The surface we are looking at is made mostly of loops, with a little strand alongside, and it belongs to a head decoration protein from Hyphomicrobiales. It is rich in glycine, alanine and threonine, so a binder meets small side chains and exposed backbone. Across it lies a minibinder of 65 residues, folded into two helices.

Here is the target: MTTLIDSGKREGGYIIGELQSETGGMYARERGTLLAGTVGKSGMVVGVVTASGKYTPLTPGATDGSEDAAAILFSSVDASAADAPAVFHVRGCEVNDAELIWPDGISANDKAAAIAALKAKGIIVR

And here is the starting binder: SDEALDEAIETLLAIFMINLAKLRRLLAEEGASPEAIERARRAAKTYGERYRALLEKKERRKEQQ

Predicted complex (target, then binder):
């Protein structure tokens, strides 16, 4: 394994392309909250906890809403002890599967379902 | 802040309990698939571990005061 496994990657390494507004603004990105309890790394696939609207790492098998892929975390943030404001890709982009961060042990079926859910939001995983 | 950490702990506990209730329901059902049970078990474990980690952070902060 190379020395490039970690932290040296810049934010957004998963982006193949994204749509922009007429003024070049961030059409595909939105601000949101990463739920406390994790350290978020750019490229992480996230779901939304329905009760709060907060993002958290995709959690297959959950029943709180985090089981459904909703976005990709753009900004790396430390939410280990508190909610953290963060930026997410929520629409209008193409992303490189090899650069995404999936939950450990995700099954092929759960990954395929997550990719389909992202596609339905306009996030194309290649 | 200490208030943000307390709120995070309560939030994670609530999410953990909802997922644990799903796991218990599946275990009580006749015919629930092993795959569905294992996925629910992993989800509950994930949130339980996050909850416990936040409790540990709170204890460490109290020791440093």
């Amino acid at each position: 394994m190379t020395t490039l496994i970690d932290s040296g990657k810049r934010e957004g390494g998963y982006i193949i392309g994204e749509l922009q507004s007429e003024t070049g603004g961030m059409y595909a990105r939105e601000r949101g909250t990463l739920l406390a309890g994790t350290v978020g790394k750019s490229g992480m696939v996230v779901g939304v906890v329905t009760a709060s609207g907060k993002y958290t790492p995709l959690t297959p098998g959950a029943t709180d809403g985090s089981e459904d892929a909703a976005a990709i975390l753009f900004s790396s943030v430390d939410a280990s002890a508190a909610d953290a404001p963060a930026v997410f890709h929520v629409r209008g982009c193409e992303v490189n599967d090899a650069e995404l961060i999936w939950p450990d042990g995700i099954s092929a079926n759960d990954k395929a379902a997550a990719i389909a859910a992202l596609k339905a939001k306009g996030i194309i995983v290649r | 802040s200490d208030e943000a950490l307390d709120e995070a702990i309560e939030t994670l506990l609530a999410i953990f309990m909802i997922n644990l209730a799903k796991l218990r329901r599946l275990l009580a059902e006749e015919g629930a698939s092993p795959e569905a049970i294992e996925r629910a078990r992993r989800a509950a474990k994930t949130y339980g571990e996050r909850y416990r980690a936040l409790l540990e952070k709170k204890e460490r902060r109290k020791e440093q005061q």

The structures and outcomes I describe are a model's predictions, plausible but never checked by measurement.

The binder's first helix runs from target L35 to the target loop at G61 through D64. Its second helix comes back past that loop, over target T38 and T56, and on to target S80 and A81. Mutations are always in the binder. Each mutant is made from, and compared with, the best design so far, which I call the incumbent.

We begin with I18H and K22E on the first helix. I18 grazes target T63, while K22 rests on it and hydrogen-bonds to the backbone of target G61. Note that this pair sharply weakens predicted affinity. No reliable bound pose emerges. Glutamate might be repelled by nearby target D64, but we cannot separate the two mutations.

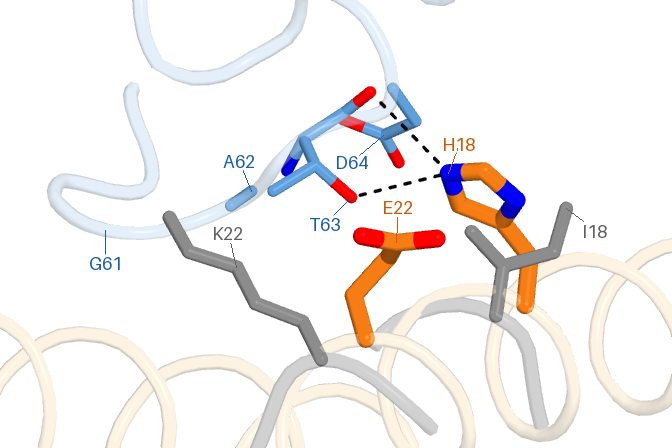
K22E and I18H beside target G61 through D64, with old side chains in gray, new ones in orange and target residues in blue. Only one of the repeated predictions is pictured each time, with dashes for its possible hydrogen bonds; a bond that most other predictions lack is treated as absent in the text.

Next come T11I, K22L and R42T. T11 brushes target L35, K22 holds the target loop at G61 and T63, and R42, on the second helix, hydrogen-bonds to the backbone of target D104. The predicted effect on binding is a large reduction. The binder's placement is uncertain, perhaps because two side chains that bonded to target backbone are replaced at once.

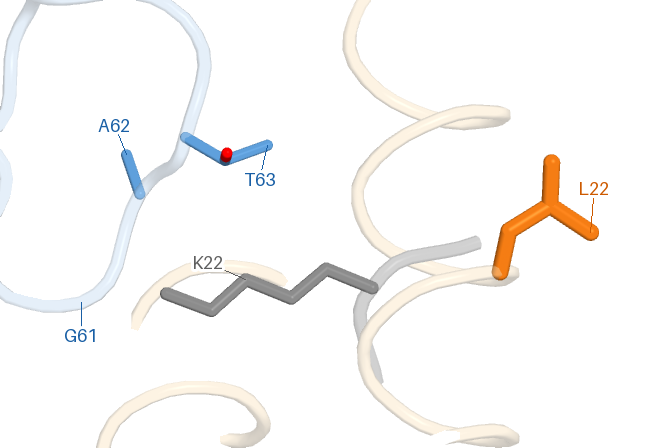
K22L overlaid on the incumbent's pose, near target G61, A62 and T63.

Now take L12Y, R39T and A40H. L12 lies against target L35. R39 leans on target G61 and forms a salt bridge with target D110, and A40 just reaches that same glycine. Introducing these is expected to lower binding steeply. There is no dependable pose, but threonine cannot keep the salt bridge, and the two new rings may crowd the interface.

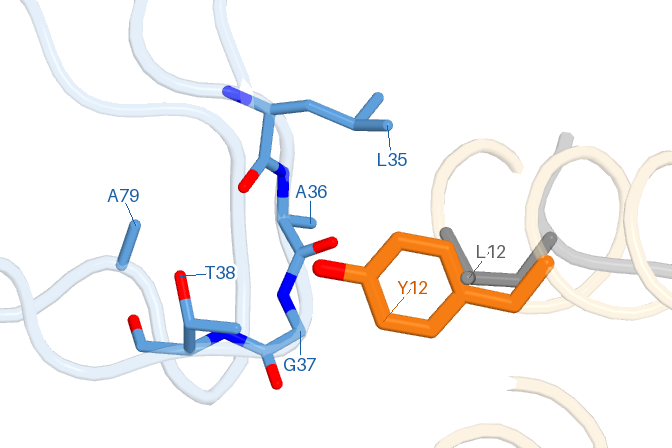
L12Y overlaid on the incumbent's pose, near target L35 through T38.

The next mutant combines A8L, K22Q and A43L. A8 skims target A36 and A81, K22 meets target G61 and T63, and A43 sits against target G61 and A62. The computed binding call is a heavy loss, with no convincing complex. An alanine that close to the loop may leave no room for leucine.

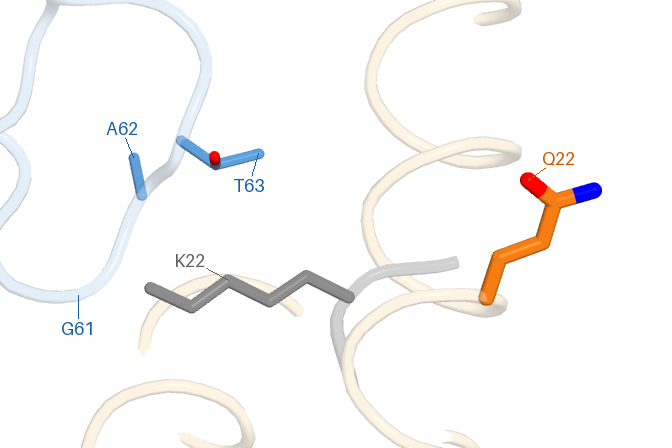
K22Q overlaid on the incumbent's pose, beside target G61 through T63.

What about A40S with A43E? Both alanines face target G61 from the second helix, and A43 also touches target A62. We note much weaker predicted affinity. The binder adopts a different pose, in which neither new residue keeps a steady contact. That again suggests a tight fit around position 43, although the serine may contribute.

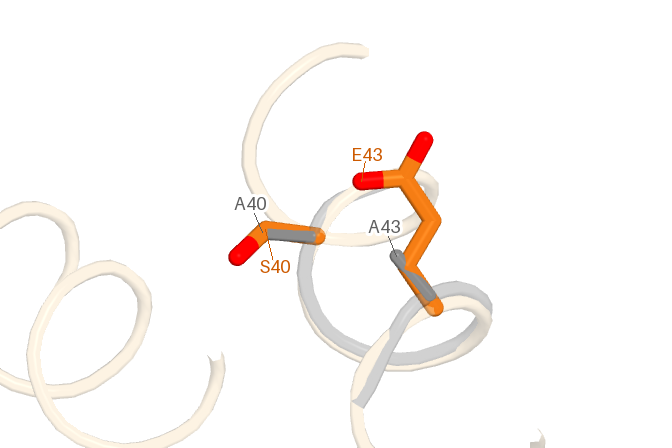
A43E and A40S with the old binder laid onto the new pose, and no target residue near enough to draw.

Staying on the second helix, we have R42H, Y47H and R50L. R42 bonds to the backbone of target D104. Y47 covers target T59 and D64 and hydrogen-bonds to target S66, while R50 lies along target G37 and T38 and bonds to target T56. Against the incumbent, the modelled effect is a major drop in binding. No pose is trustworthy; these shorter side chains probably cannot maintain the original hydrogen bonds.

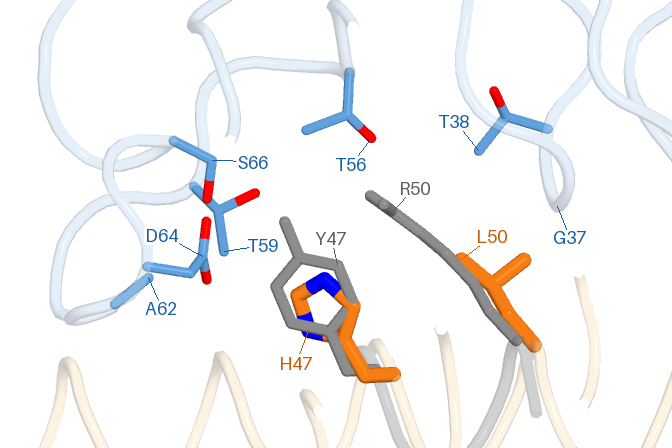
Y47H and R50L overlaid on the incumbent's pose, with target T38, T56, T59 and S66.

Consider N19Q, A43Y and R50L. N19 touches target A62 and hydrogen-bonds to target D64 and the backbone of target T63. A43 adjoins that loop, and R50 bonds to target T56. Introducing them is predicted to cut binding severely. The model finds no settled arrangement. Glutamine may overshoot, tyrosine may collide, and leucine has no side-chain donor, so any could be responsible.

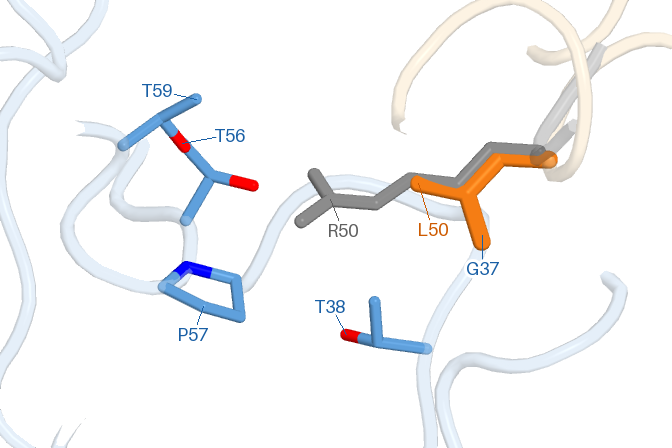
R50L overlaid on the incumbent's pose, near target G37, T38 and T56.

Then we have A8S, K22M and A40M. A8 lightly touches target A36 and A81, A40 does the same at target G61, and K22 engages target G61 and T63. The call on predicted binding is a large loss. Without a reliable pose, the contacts offer no explanation.

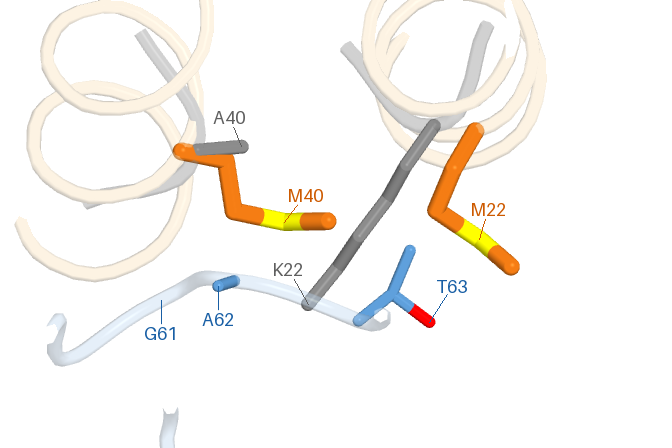
K22M and A40M overlaid on the incumbent's pose, beside target G61 through T63.

Now T11S and T46I change one residue on each helix. T11 grazes target L35, and T46 has no lasting contact. Note that the pair improves predicted affinity, so this mutant becomes the incumbent.

S11 still only brushes target L35, but I46 now rests on target T59, and binder I15 gains contact with target L35. Meanwhile, K22 loses its bond to target G61, and L54 leaves target A81. Isoleucine against threonine's methyl group is a plausible source of the gain, though neither mutation is tested alone.

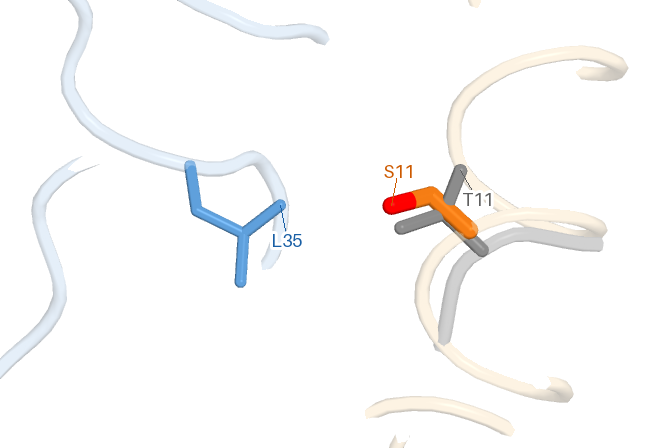
T11S beside target L35.

On that background come E7A, I18H and K22N, all in the first helix. E7 has no steady partner, I18 just reaches target T63, and K22 rests against it. The predicted effect on binding is an improvement, and all three carry forward into the new incumbent.

H18 hydrogen-bonds to both the backbone and side chain of target T63, and nestles against target T63 and D64. N22 keeps the contact with target T63, while A7 makes none. Elsewhere, L54 regains target A81 and Y47 loses target D64. Histidine's new bonds probably help. Recall that I18H fared badly alongside K22E: its companions or the background apparently matter.

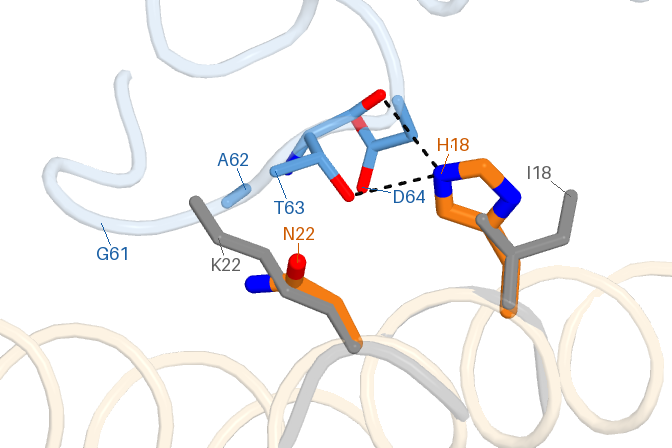
I18H and K22N beside target G61 through D64.

Next are I46Y, R50L and A53G. I46 touches target T59, R50 lies on target T38 and bonds to target T56, and A53 has no regular contact. Introducing these is expected to lower binding greatly, and the pose becomes unreliable. Every mutant containing R50L has fared this way, which casts suspicion on it, but tyrosine's bulk or glycine's loosening of the helix could also matter.

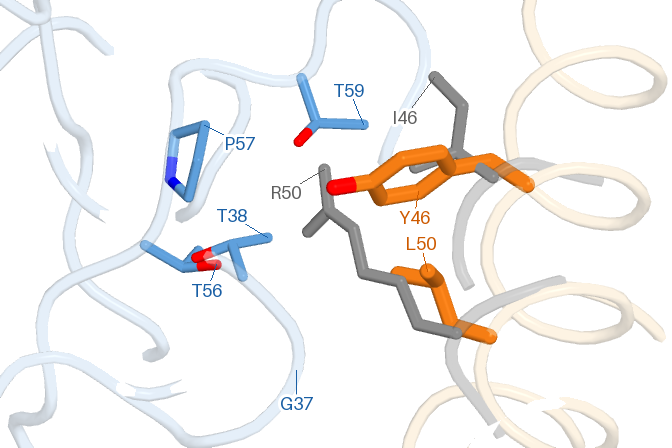
R50L and I46Y overlaid on the incumbent's pose, near target T38, T56 and T59.

Take I15T with L54F. I15 contacts target L35, V49 and D64, and L54 contacts target A81. The computed binding call is a large loss. F54 spreads over target A36, G37, S80 and A81, but T15 keeps only target D64, and binder K57 loses target S80 and A81. The ring's wider reach apparently cannot repay the lost hydrophobic contacts, and it may itself displace K57.

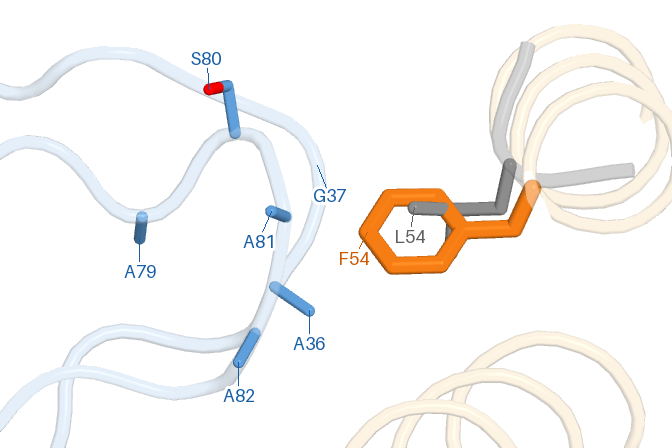
L54F among target A36, G37, S80 and A81.

Now we try A8E and L12K. A8 skims target A36, A81 and A82, and L12 sits against target L35. We note a steep fall in predicted affinity, with no credible pose. Charged groups are costly to strip of water, and this nonpolar patch probably offers little in return.

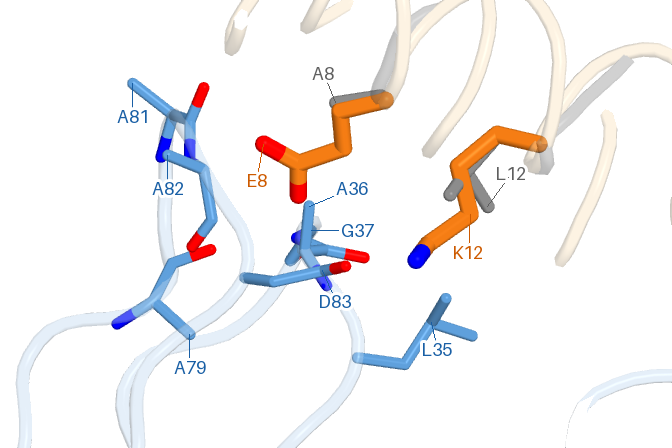
L12K and A8E overlaid on the incumbent's pose, near target L35, A36, A81 and A82.

A7K and A14G replace two first-helix alanines, neither in steady contact with the target. The predicted effect on binding is roughly neutral, and the incumbent stays. The new residues make no lasting contacts either, which likely explains the tolerance.

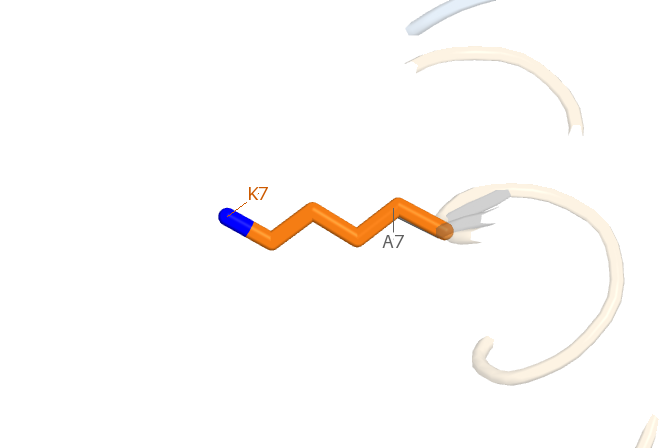
A7K, with no target residue close enough to draw.

Here are N22S, R39Y and Y47H. N22 touches target T63, and R39 meets target G61 and pairs with target D110. Y47 rests on target T59 and, in this incumbent, hydrogen-bonds to target T59 and S66. Introducing the three is predicted to reduce binding drastically. No clear pose remains; losing the salt bridge and tyrosine's reach at position 47 are both reasonable suspects.

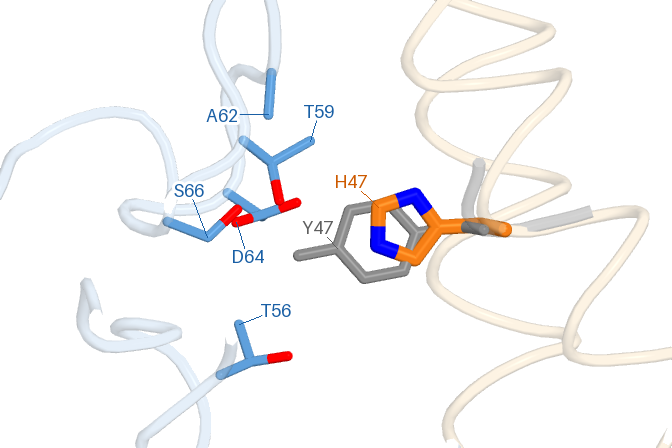
Y47H overlaid on the incumbent's pose, near target T59, D64 and S66.

Another mutant carries A40E, Y47R and K57Q. A40 grazes target G61, Y47 bonds to target T59 and S66, and K57 lies across target S80 and A81. The modelled binding call is a severe loss. The placement is doubtful, so I can only suggest that flexible arginine substitutes poorly for the ring, or that glutamate crowds the loop.

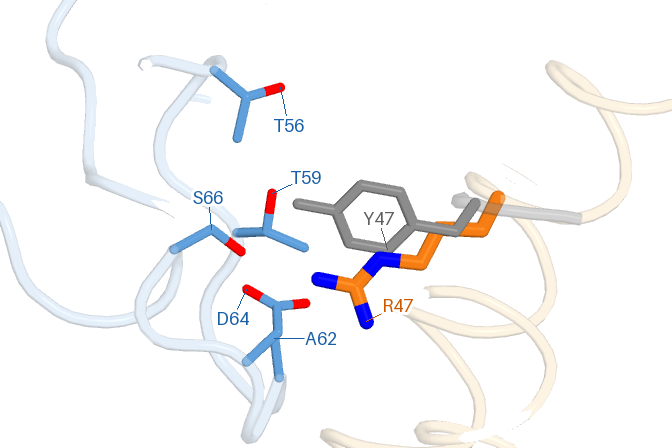
Y47R overlaid on the incumbent's pose, with target T59, D64 and S66.

What of R50H and K57L? R50 engages target T38 and T56, and K57 covers target S80 and A81. Note that predicted affinity weakens greatly, with no dependable complex. Histidine may be too short to reach target T56, though the leucine could share the blame.

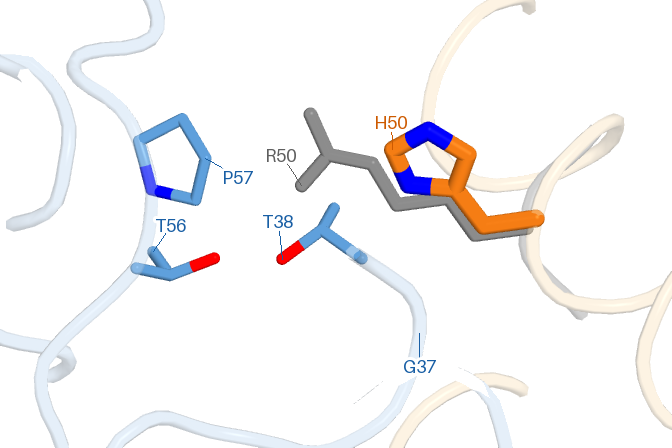
R50H overlaid on the incumbent's pose, near target G37, T38, T56 and P57.

Now consider A8Q, N19L and R61E. A8 brushes target A36, A81 and A82, R61 just reaches target A81, and N19 bonds to target T63 and D64. The expected effect on binding is a large reduction. No pose can be trusted, but leucine cannot supply asparagine's hydrogen bonds, which plausibly contributes.

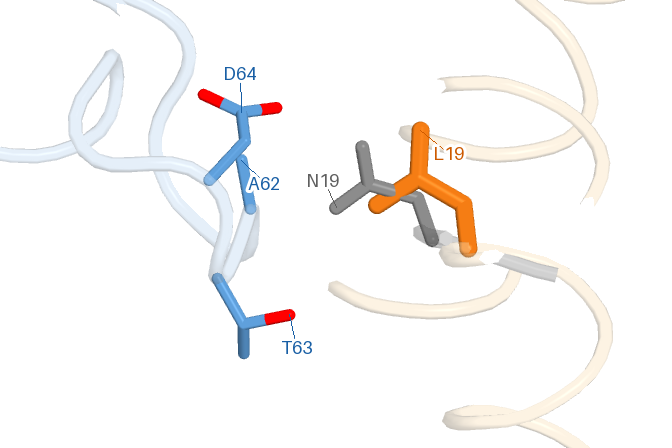
N19L overlaid on the incumbent's pose, beside target A62, T63 and D64.

The best design therefore carries E7A, T11S, I18H, K22N and T46I. It is predicted to bind far better than the start, and its interface is modelled with confidence.

Here is its sequence: SDEALDAAIESLLAIFMHNLANLRRLLAEEGASPEAIERARRAAKIYGERYRALLEKKERRKEQQ

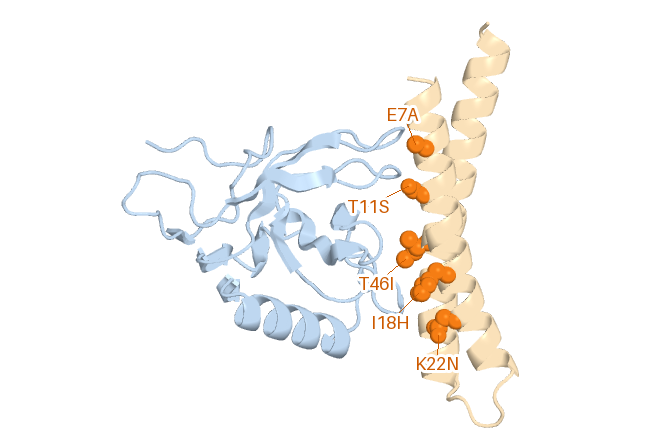
The whole final complex, with the target pale blue, the binder pale orange and side chains that differ from the start as orange spheres.

So what does this target want? At its T63 and D64, the predictions favor polar binder residues: H18 and N19 making hydrogen bonds, with N22 alongside. They favor hydrophobic side chains nearby, with L12 and I15 on target L35, I15 also on target V49, I46 on target T59 and L54 on target A81. Along the second helix they favor long reach: R39 to target D110, Y47 to target T59 and S66, R50 to target T56, and K57 across target S80 and A81. Where that helix passes closest to target G61, they favor small alanines at 40 and 43.

Since every mutant changes several residues, the warnings are inferences too. The predictions favor avoiding bulk against target G61 and A62, keeping charged or polar replacements out of binder positions 12 and 15, and leaving intact the side chains at 19, 39, 47 and 50 that reach the target's polar groups.